User: The target is a DUF1987 domain-containing protein: MDNLIISGSNQTPTIKLQRGLIEISGRSIPEDPVAFYRPVMEWLNTYVENLPEFTQINLQFEYINTSSSKALHNILKTLNDKCDESHKMEINWFYEEGDDDMFELGQFFEPYLRIPMKYIQTAE

The starting minibinder is: SRLREEARTLLMQIQRLYFENGEYFTADDVAELQYQIEAYFGGRYEGLADRQRKLKKKIEDRIAQ

Here is the predicted structure of the unmutated complex.
């Protein structure tokens, strides 16, 4: 399967999807979140049919609104439902130093996941 | 604080409803949830739990119907 790369804007995140590495970063306030995330979900539905031994998931939001949070939940649950001892995954949730709100937002996703989540503090 | 802890618990419950039952939320309901999230992170807890309980009950009633 081919890599999927979506360049970000002021209102949409940069998305880089490849075998073993899933990255989403930036601001997520798309006008139509279902349409924006649809190609990501289509890629993931194919990806989970033949998982590698390890998938790294890197999430670094400057901002994410409520409808985008639902889309992120769907993305993470799709991966979570297919991970196992032979197909392991790990989530890095990046947050800036002093951004306790972003740190706590990441914690809202943890109860739904078997995939371990690491919180990685960045400067500024 | 006890107000923050209560608001956090209710917010997590409503977030779960939204994640699992988003089709029962109108656009106005999503805007209300967004407001509640902003109030929570902005430290504005007075009266927040009452708003949260109203939204939660509205959605739960729709699901039950």
């Amino acid at each position: 399967m081919d890599n999927l790369i979506i360049s970000g804007s002021n209102q949409t995140p940069t998305i880089k999807l490849q075998r073993g590495l899933i990255e989403i970063s930036g601001r997520s306030i798309p006008e139509d979140p279902v349409a924006f995330y649809r190609p990501v979900m289509e890629w993931l539905n194919t990806y989970v049919e033949n998982l590698p031994e390890f998938t790294q998931i890197n999430l670094q939001f400057e901002y994410i609104n409520t409808s985008s949070s639902k889309a992120l939940h769907n993305i993470l649950k799709t991966l979570n439902d297919k991970c196992d001892e032979s197909h392991k995954m790990e989530i890095n949730w990046f947050y800036e130093e002093g951004d306790d709100d972003m740190f706590e937002l990441g914690q809202f996703f943890e109860p739904y996941l078997r995939i371990p989540m690491k919180y990685i503090q960045t400067a500024e | 604080s006890r107000l923050r802890e209560e608001a956090r618990t209710l917010l997590m419950q409503i977030q779960r409803l939204y994640f699992e039952n988003g089709e029962y939320f109108t656009a106005d309901d999503v805007a209300e949830l967004q407001y509640q999230i902003e109030a929570y992170f902005g430290g504005r807890y007075e009266g927040l739990a009452d708003r949260q309980r109203k939204l939660k009950k509205k959605i739960e009633d729709r699901i039950a119907q």

How does it sit on the target?

Advisor: It uses its first two helices. On helix 1, Phe19 nestles among target Ser69, Lys70, His73, Phe109 and Tyr112, and Tyr18 lies against target Thr66 and Lys70. Leu11 and Met12 cover target Phe108, Arg16 meets target Tyr112, and Arg4 and Arg8 form salt bridges with target Glu104.

On helix 2, Leu33, Gln34 and Ile37 gather around target Thr66, while Tyr40 and Phe41 sit by target Glu104. These structures, and every gain, loss or tie discussed here, are computed rather than measured.

User: If you tried Phe19→Thr/Leu33→His in the binder, what would you anticipate?

Advisor: A large predicted decline, with no reliable pose. Threonine is too small to fill Phe19's niche, and histidine puts a polar ring where leucine meets target Thr66. Either could be responsible.

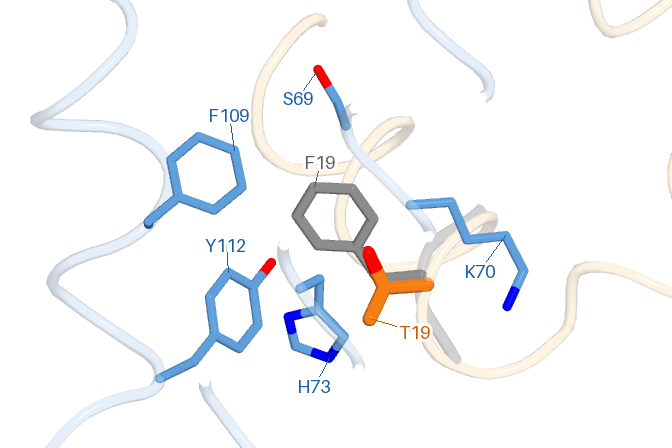
Phe19→Thr overlaid on the earlier pose, with the old side chain gray, the new one orange, and target residues including Lys70, His73 and Phe109 blue. Dashes in these pictures mark polar contacts in a single prediction; the text follows the consensus of the predictions, so the two can differ.

User: Could Glu5→Pro/Ile14→Leu weaken the interaction?

Advisor: Yes, it is predicted to weaken it greatly, leaving the binder's placement uncertain. Neither original residue steadily touches the target, so contacts don't explain this. Proline may disturb helix 1.

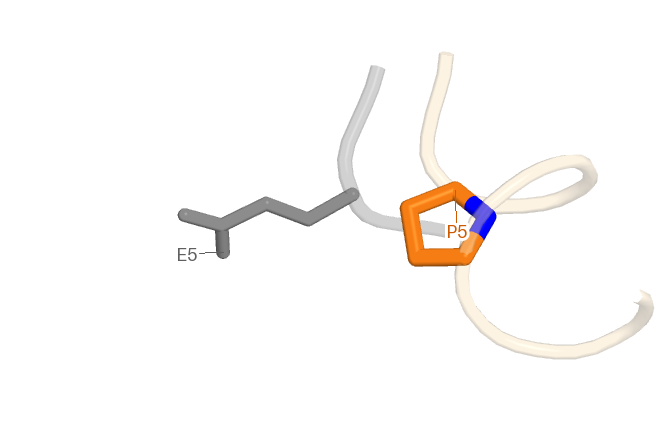
Glu5→Pro, with no target residue near enough to draw.

User: Can you tell me whether Gln15→Asn/Phe19→Met improves or worsens binding?

Advisor: It sharply worsens predicted binding, and no convincing complex forms. Gln15 only grazes the target, so the likelier cause is trading Phe19's broad, rigid ring for a flexible chain.

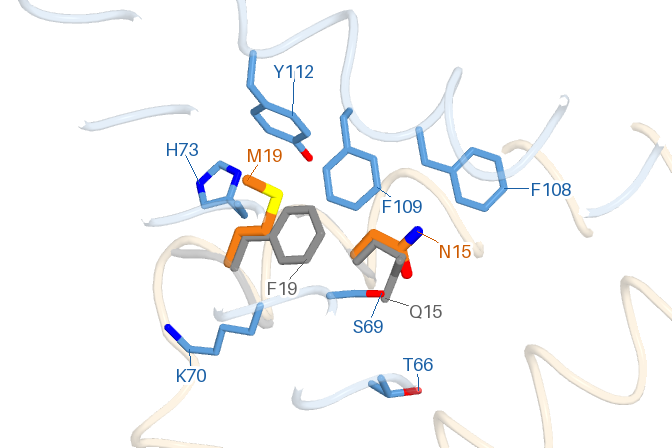
Gln15→Asn/Phe19→Met overlaid on the earlier pose, near target Thr66, His73, Phe108 and Tyr112.

User: What would you expect from Met12→Arg/Gln15→Tyr?

Advisor: A steep computed decline, without a dependable pose. Arginine brings charge where methionine covers target Phe108, and tyrosine may be hard to fit at neighbouring position 15. This round cannot separate the two.

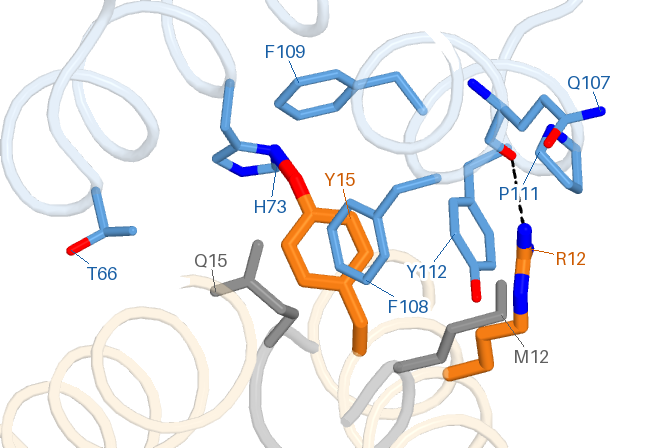
Met12→Arg/Gln15→Tyr beside target Thr66, Phe108 and Tyr112.

User: Could Arg4→Asn/Tyr18→Leu loosen the complex?

Advisor: Yes, severely in the prediction, which settles on no clear arrangement. Asparagine cannot keep the salt bridge to target Glu104, and leucine lacks the flat ring lying against target Thr66 and Lys70. Both losses may matter.

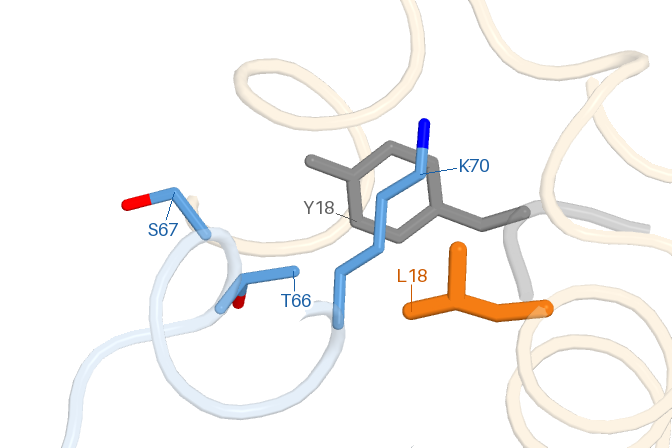
Tyr18→Leu beside target Thr66, Ser67 and Lys70.

User: Does Ile37→Lys/Ala64→Ser help or hurt?

Advisor: It helps predicted binding and becomes the baseline. Where Ile37 rests on target Thr66, the longer lysine hydrogen-bonds to the backbone of target Ile64, in a loop. That plausibly explains the gain, since binder position 64, on helix 3, has no steady contact before or after.

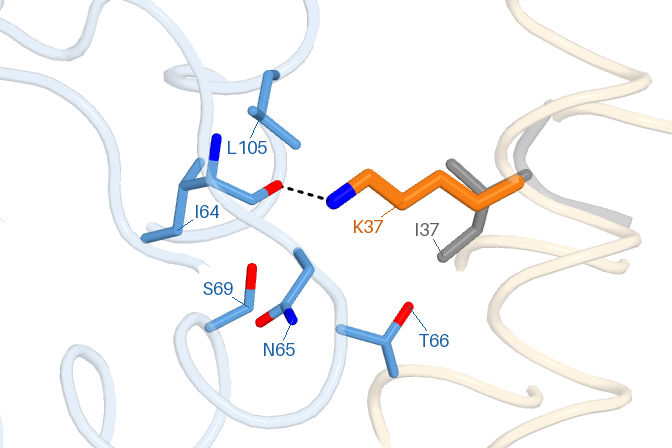
Ile37→Lys beside target Ile64, Asn65 and Thr66.

User: What do you anticipate for Val30→Tyr/Lys37→Asn?

Advisor: A large modelled decline, with no trustworthy pose. Asparagine is probably too short to reach the backbone of target Ile64, and tyrosine may crowd the spot where Val30, on helix 2, brushes target Thr66.

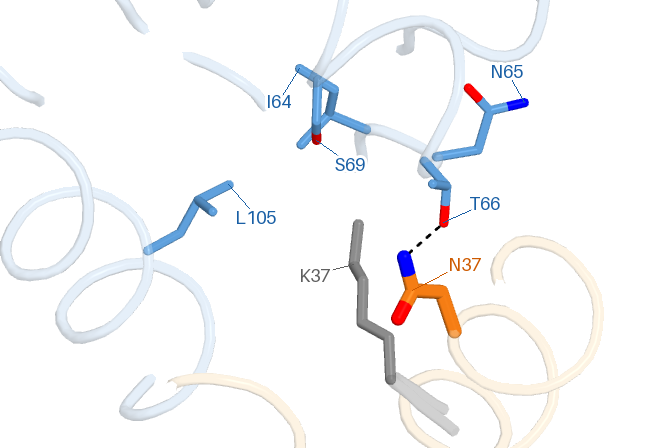
Lys37→Asn beside target Ile64, Asn65 and Thr66.

User: Might Gln34→Glu/Leu55→Phe weaken binding?

Advisor: Unlikely; it is predicted to strengthen it, and both swaps carry forward. Glu34 keeps glutamine's hydrogen bonds to target Tyr63 and Thr66, including the Thr66 backbone, and its charged group may accept them better. Position 55, on helix 3, still makes no steady contact, while binder Arg8 gains packing against target Phe108. Neither swap can take sole credit.

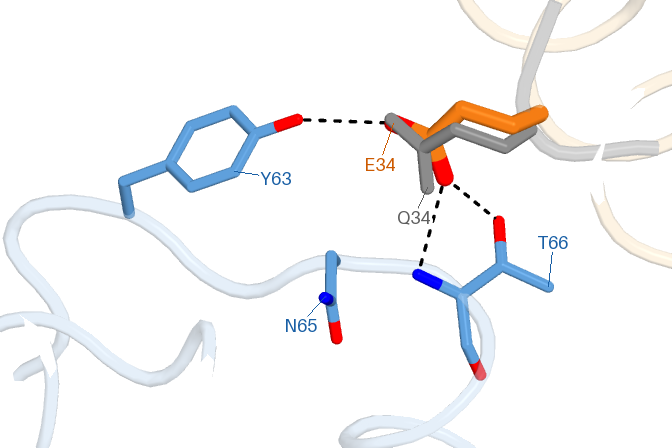
Gln34→Glu beside target Tyr63, Asn65 and Thr66.

User: Is Tyr18→Gln/Lys37→Arg better or worse for binding?

Advisor: Worse, as computed. Lys37 only skims the target in this baseline, whereas arginine hydrogen-bonds to target Ser69 and the Ile64 backbone and lies against Asn65 and Leu105. But Gln18 trades the ring's packing on target Thr66, Ser67 and Lys70 for a bond to the Thr66 backbone, and binder Arg8 leaves target Phe108. The lost packing seems to outweigh the new bonds.

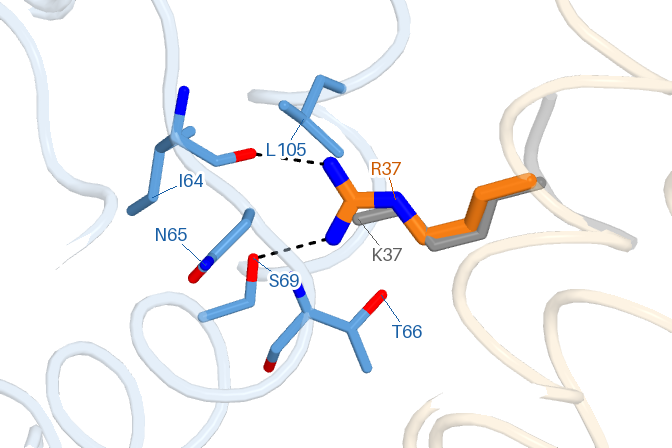
Lys37→Arg beside target Ile64, Asn65, Ser69 and Leu105.

User: What would Gln15→Phe/Glu38→Asn do?

Advisor: It gives a predicted improvement and a new baseline. Phe15 packs against target Thr66 and Phe108, plausibly filling space that glutamine leaves open. Asn38, on helix 2, just reaches target Tyr63, where glutamate has no steady contact. Binder Val30 also settles onto target Thr66, although binder Arg8 and Phe41 lose their packing on target Phe108.

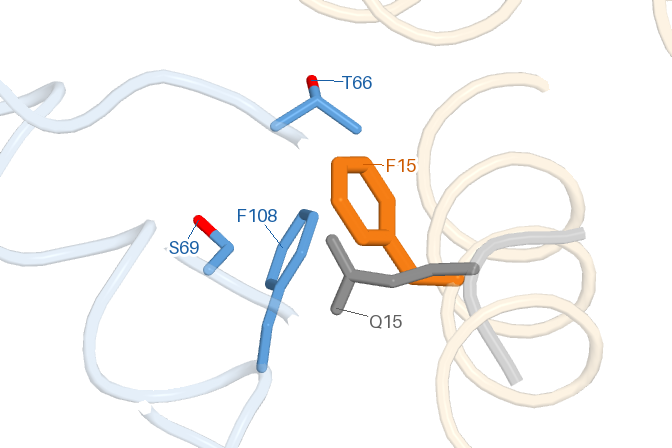
Gln15→Phe beside target Thr66, Ser69 and Phe108.

User: Could Arg8→Leu/Phe19→Trp weaken the interaction?

Advisor: Unlikely; predicted binding stays similar, so the baseline stands. Leu8 gives up the salt bridge to target Glu104 and hydrogen bond to Gln107, instead resting on Glu104 and Phe108. Trp19 keeps phenylalanine's packing partners, adds target Phe108 and hydrogen-bonds to target Ser69. The bonds from binder 19 to target Lys70 and binder 37 to target Ile64 disappear, so gains and losses may cancel.

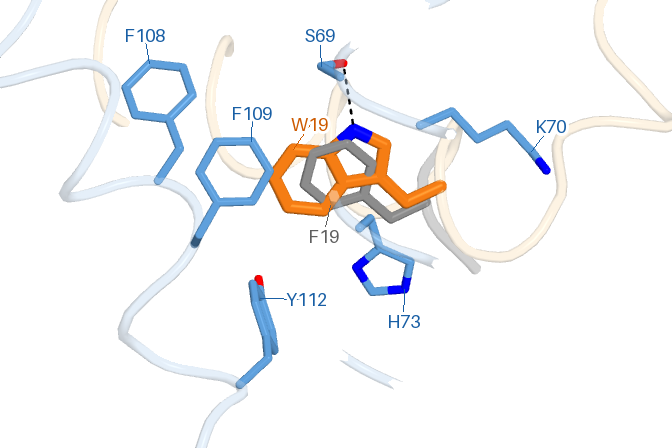
Phe19→Trp among target Ser69, His73, Phe108, Phe109 and Tyr112.

User: Does Leu33→Ser/Glu34→Tyr improve or worsen things?

Advisor: It worsens modelled binding greatly, with no credible docking. Serine offers target Thr66 little nonpolar surface, and bulky tyrosine probably cannot reproduce glutamate's hydrogen bonds to target Tyr63 and Thr66.

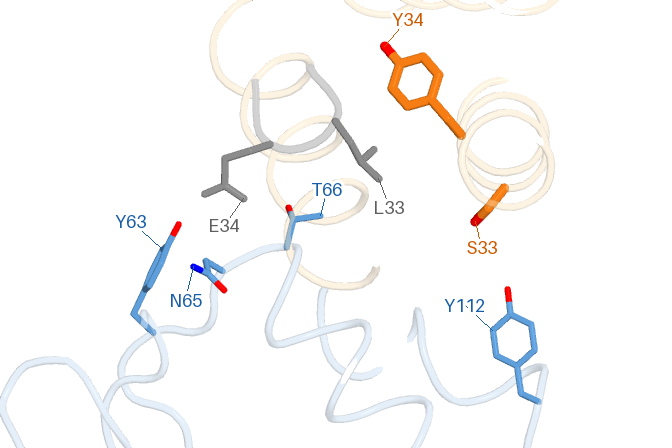
Leu33→Ser/Glu34→Tyr overlaid on the earlier pose, near target Tyr63, Asn65 and Thr66.

User: What outcome would you expect for Phe15→Asn/Lys37→Asn?

Advisor: A predicted decline. Asn15 hardly reaches target Thr66 and Phe108, and Asn37 bonds to target Thr66 instead of the Ile64 backbone. Binder Phe41 regains target Phe108, but binder Phe19 and Val30 slip off target Tyr112 and Thr66, respectively. The smaller side chains appear to loosen the fit.

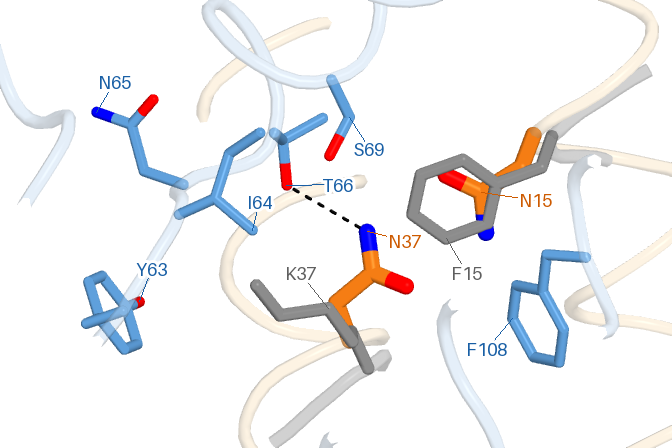
Phe15→Asn/Lys37→Asn near target Ile64, Thr66 and Phe108.

User: Could Tyr18→Pro/Phe41→Met cost affinity?

Advisor: Yes, a large loss is expected, and the pose becomes uncertain. Proline removes Tyr18's ring and probably distorts helix 1, while methionine replaces the ring lying on target Asp101, Glu104 and Leu105.

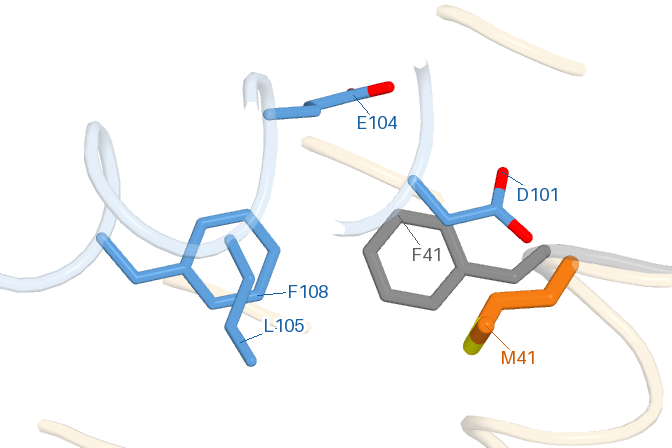
Phe41→Met overlaid on the earlier pose, near target Asp101, Glu104 and Leu105.

User: Can you tell me whether Met12→Gln/Arg16→Lys helps or hurts?

Advisor: Neither; it looks neutral in the prediction and isn't kept. Gln12 still lies against target Phe108, and Lys16 against target Tyr112. A similarly long side chain may be enough at each position.

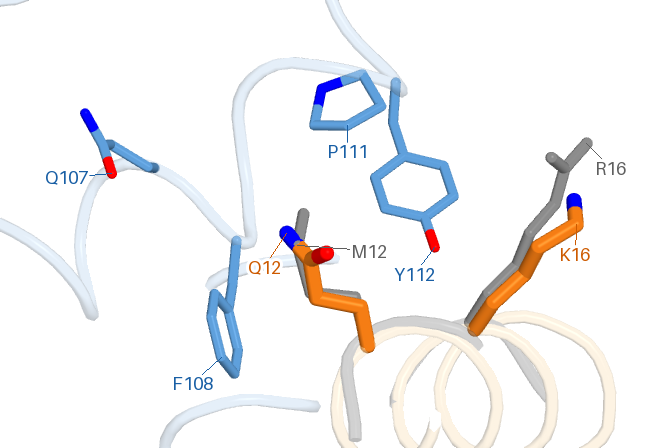
Met12→Gln/Arg16→Lys beside target Phe108 and Tyr112.

User: And if you tried Glu20→Pro/Phe41→Tyr?

Advisor: A large computed decline. Tyr41 gains a hydrogen bond to target Glu104 but loses nonpolar Leu105. Position 20 shifts its glancing contact from target Tyr112 to His73, and proline there may distort helix 1. Binder Tyr18 and Tyr40 also stop packing on target Ser67 and Glu104, respectively. Either swap could be the cause.

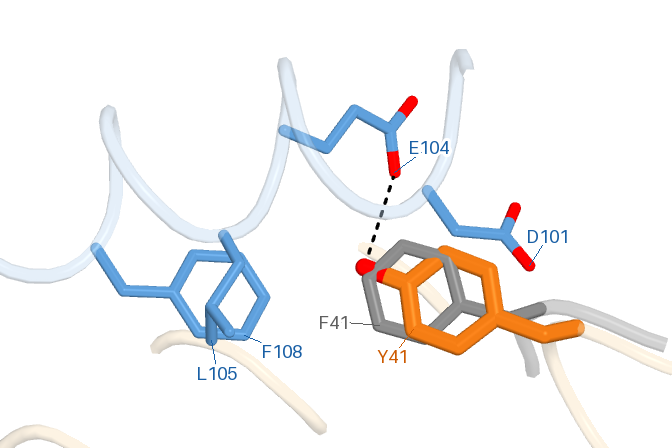
Phe41→Tyr beside target Asp101, Glu104 and Leu105.

User: Might Glu34→Trp/Lys37→Val weaken the interaction?

Advisor: Yes, predicted binding falls steeply, with no well-defined complex. Tryptophan's ring cannot accept hydrogen bonds as glutamate does, and valine's side chain cannot donate one to target Ile64. Helix 2 probably loses its polar grip.

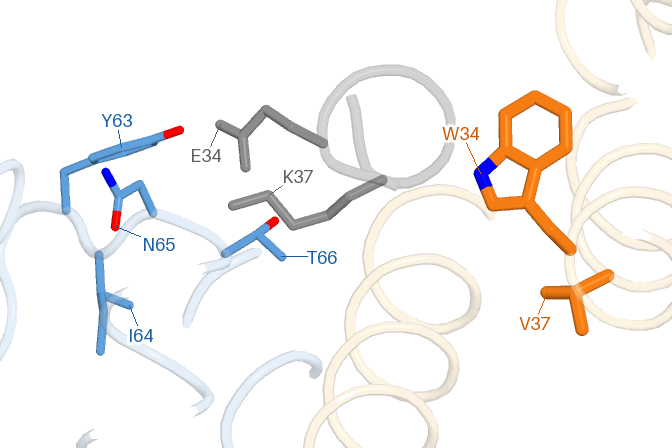
Glu34→Trp/Lys37→Val overlaid on the earlier pose, near target Tyr63, Ile64, Asn65 and Thr66.

User: Which design comes out best overall?

Advisor: The one carrying Ile37→Lys/Ala64→Ser, Gln34→Glu/Leu55→Phe and Gln15→Phe/Glu38→Asn. It is predicted to bind far better than the start, with a confidently modelled interface: SRLREEARTLLMQIFRLYFENGEYFTADDVAELEYQKNAYFGGRYEGLADRQRKFKKKIEDRISQ

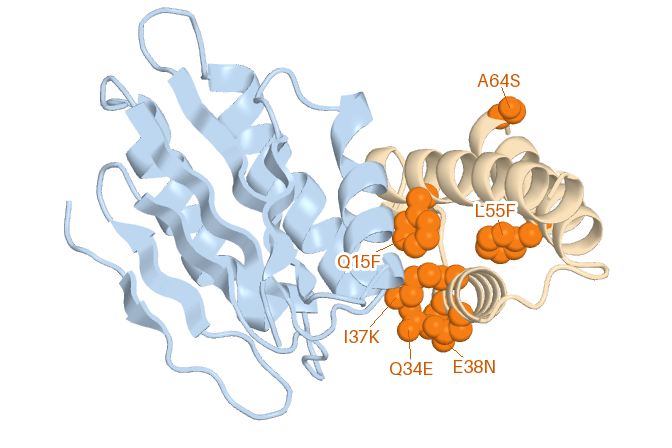
The final complex, target pale blue and binder pale orange, with side chains that differ from the start as orange spheres.

User: So what does this target want from a binder?

Advisor: The predictions favor an aromatic face on helix 1: Phe15 against target Thr66 and Phe108, Tyr18 along target Thr66, Ser67 and Lys70, and a large ring at 19, where tryptophan also appears tolerated. Binder positions 8, 12 and 16 seem more forgiving, though arginine at 12 is doubtful.

On helix 2, they favor a hydrogen-bond acceptor such as Glu34 for target Tyr63 and Thr66, and a long donor such as Lys37 for the target's Ile64 backbone. Nonpolar Val30 and Leu33 cover target Thr66, Phe41 reaches target Leu105, and Arg4, Arg8 and Tyr40 engage target Glu104.

Because the swaps come in pairs, these preferences are inferences. The predictions argue against prolines in helix 1, shrinking the interface aromatics, bulky rings at binder position 34, and giving up packing just to add hydrogen bonds.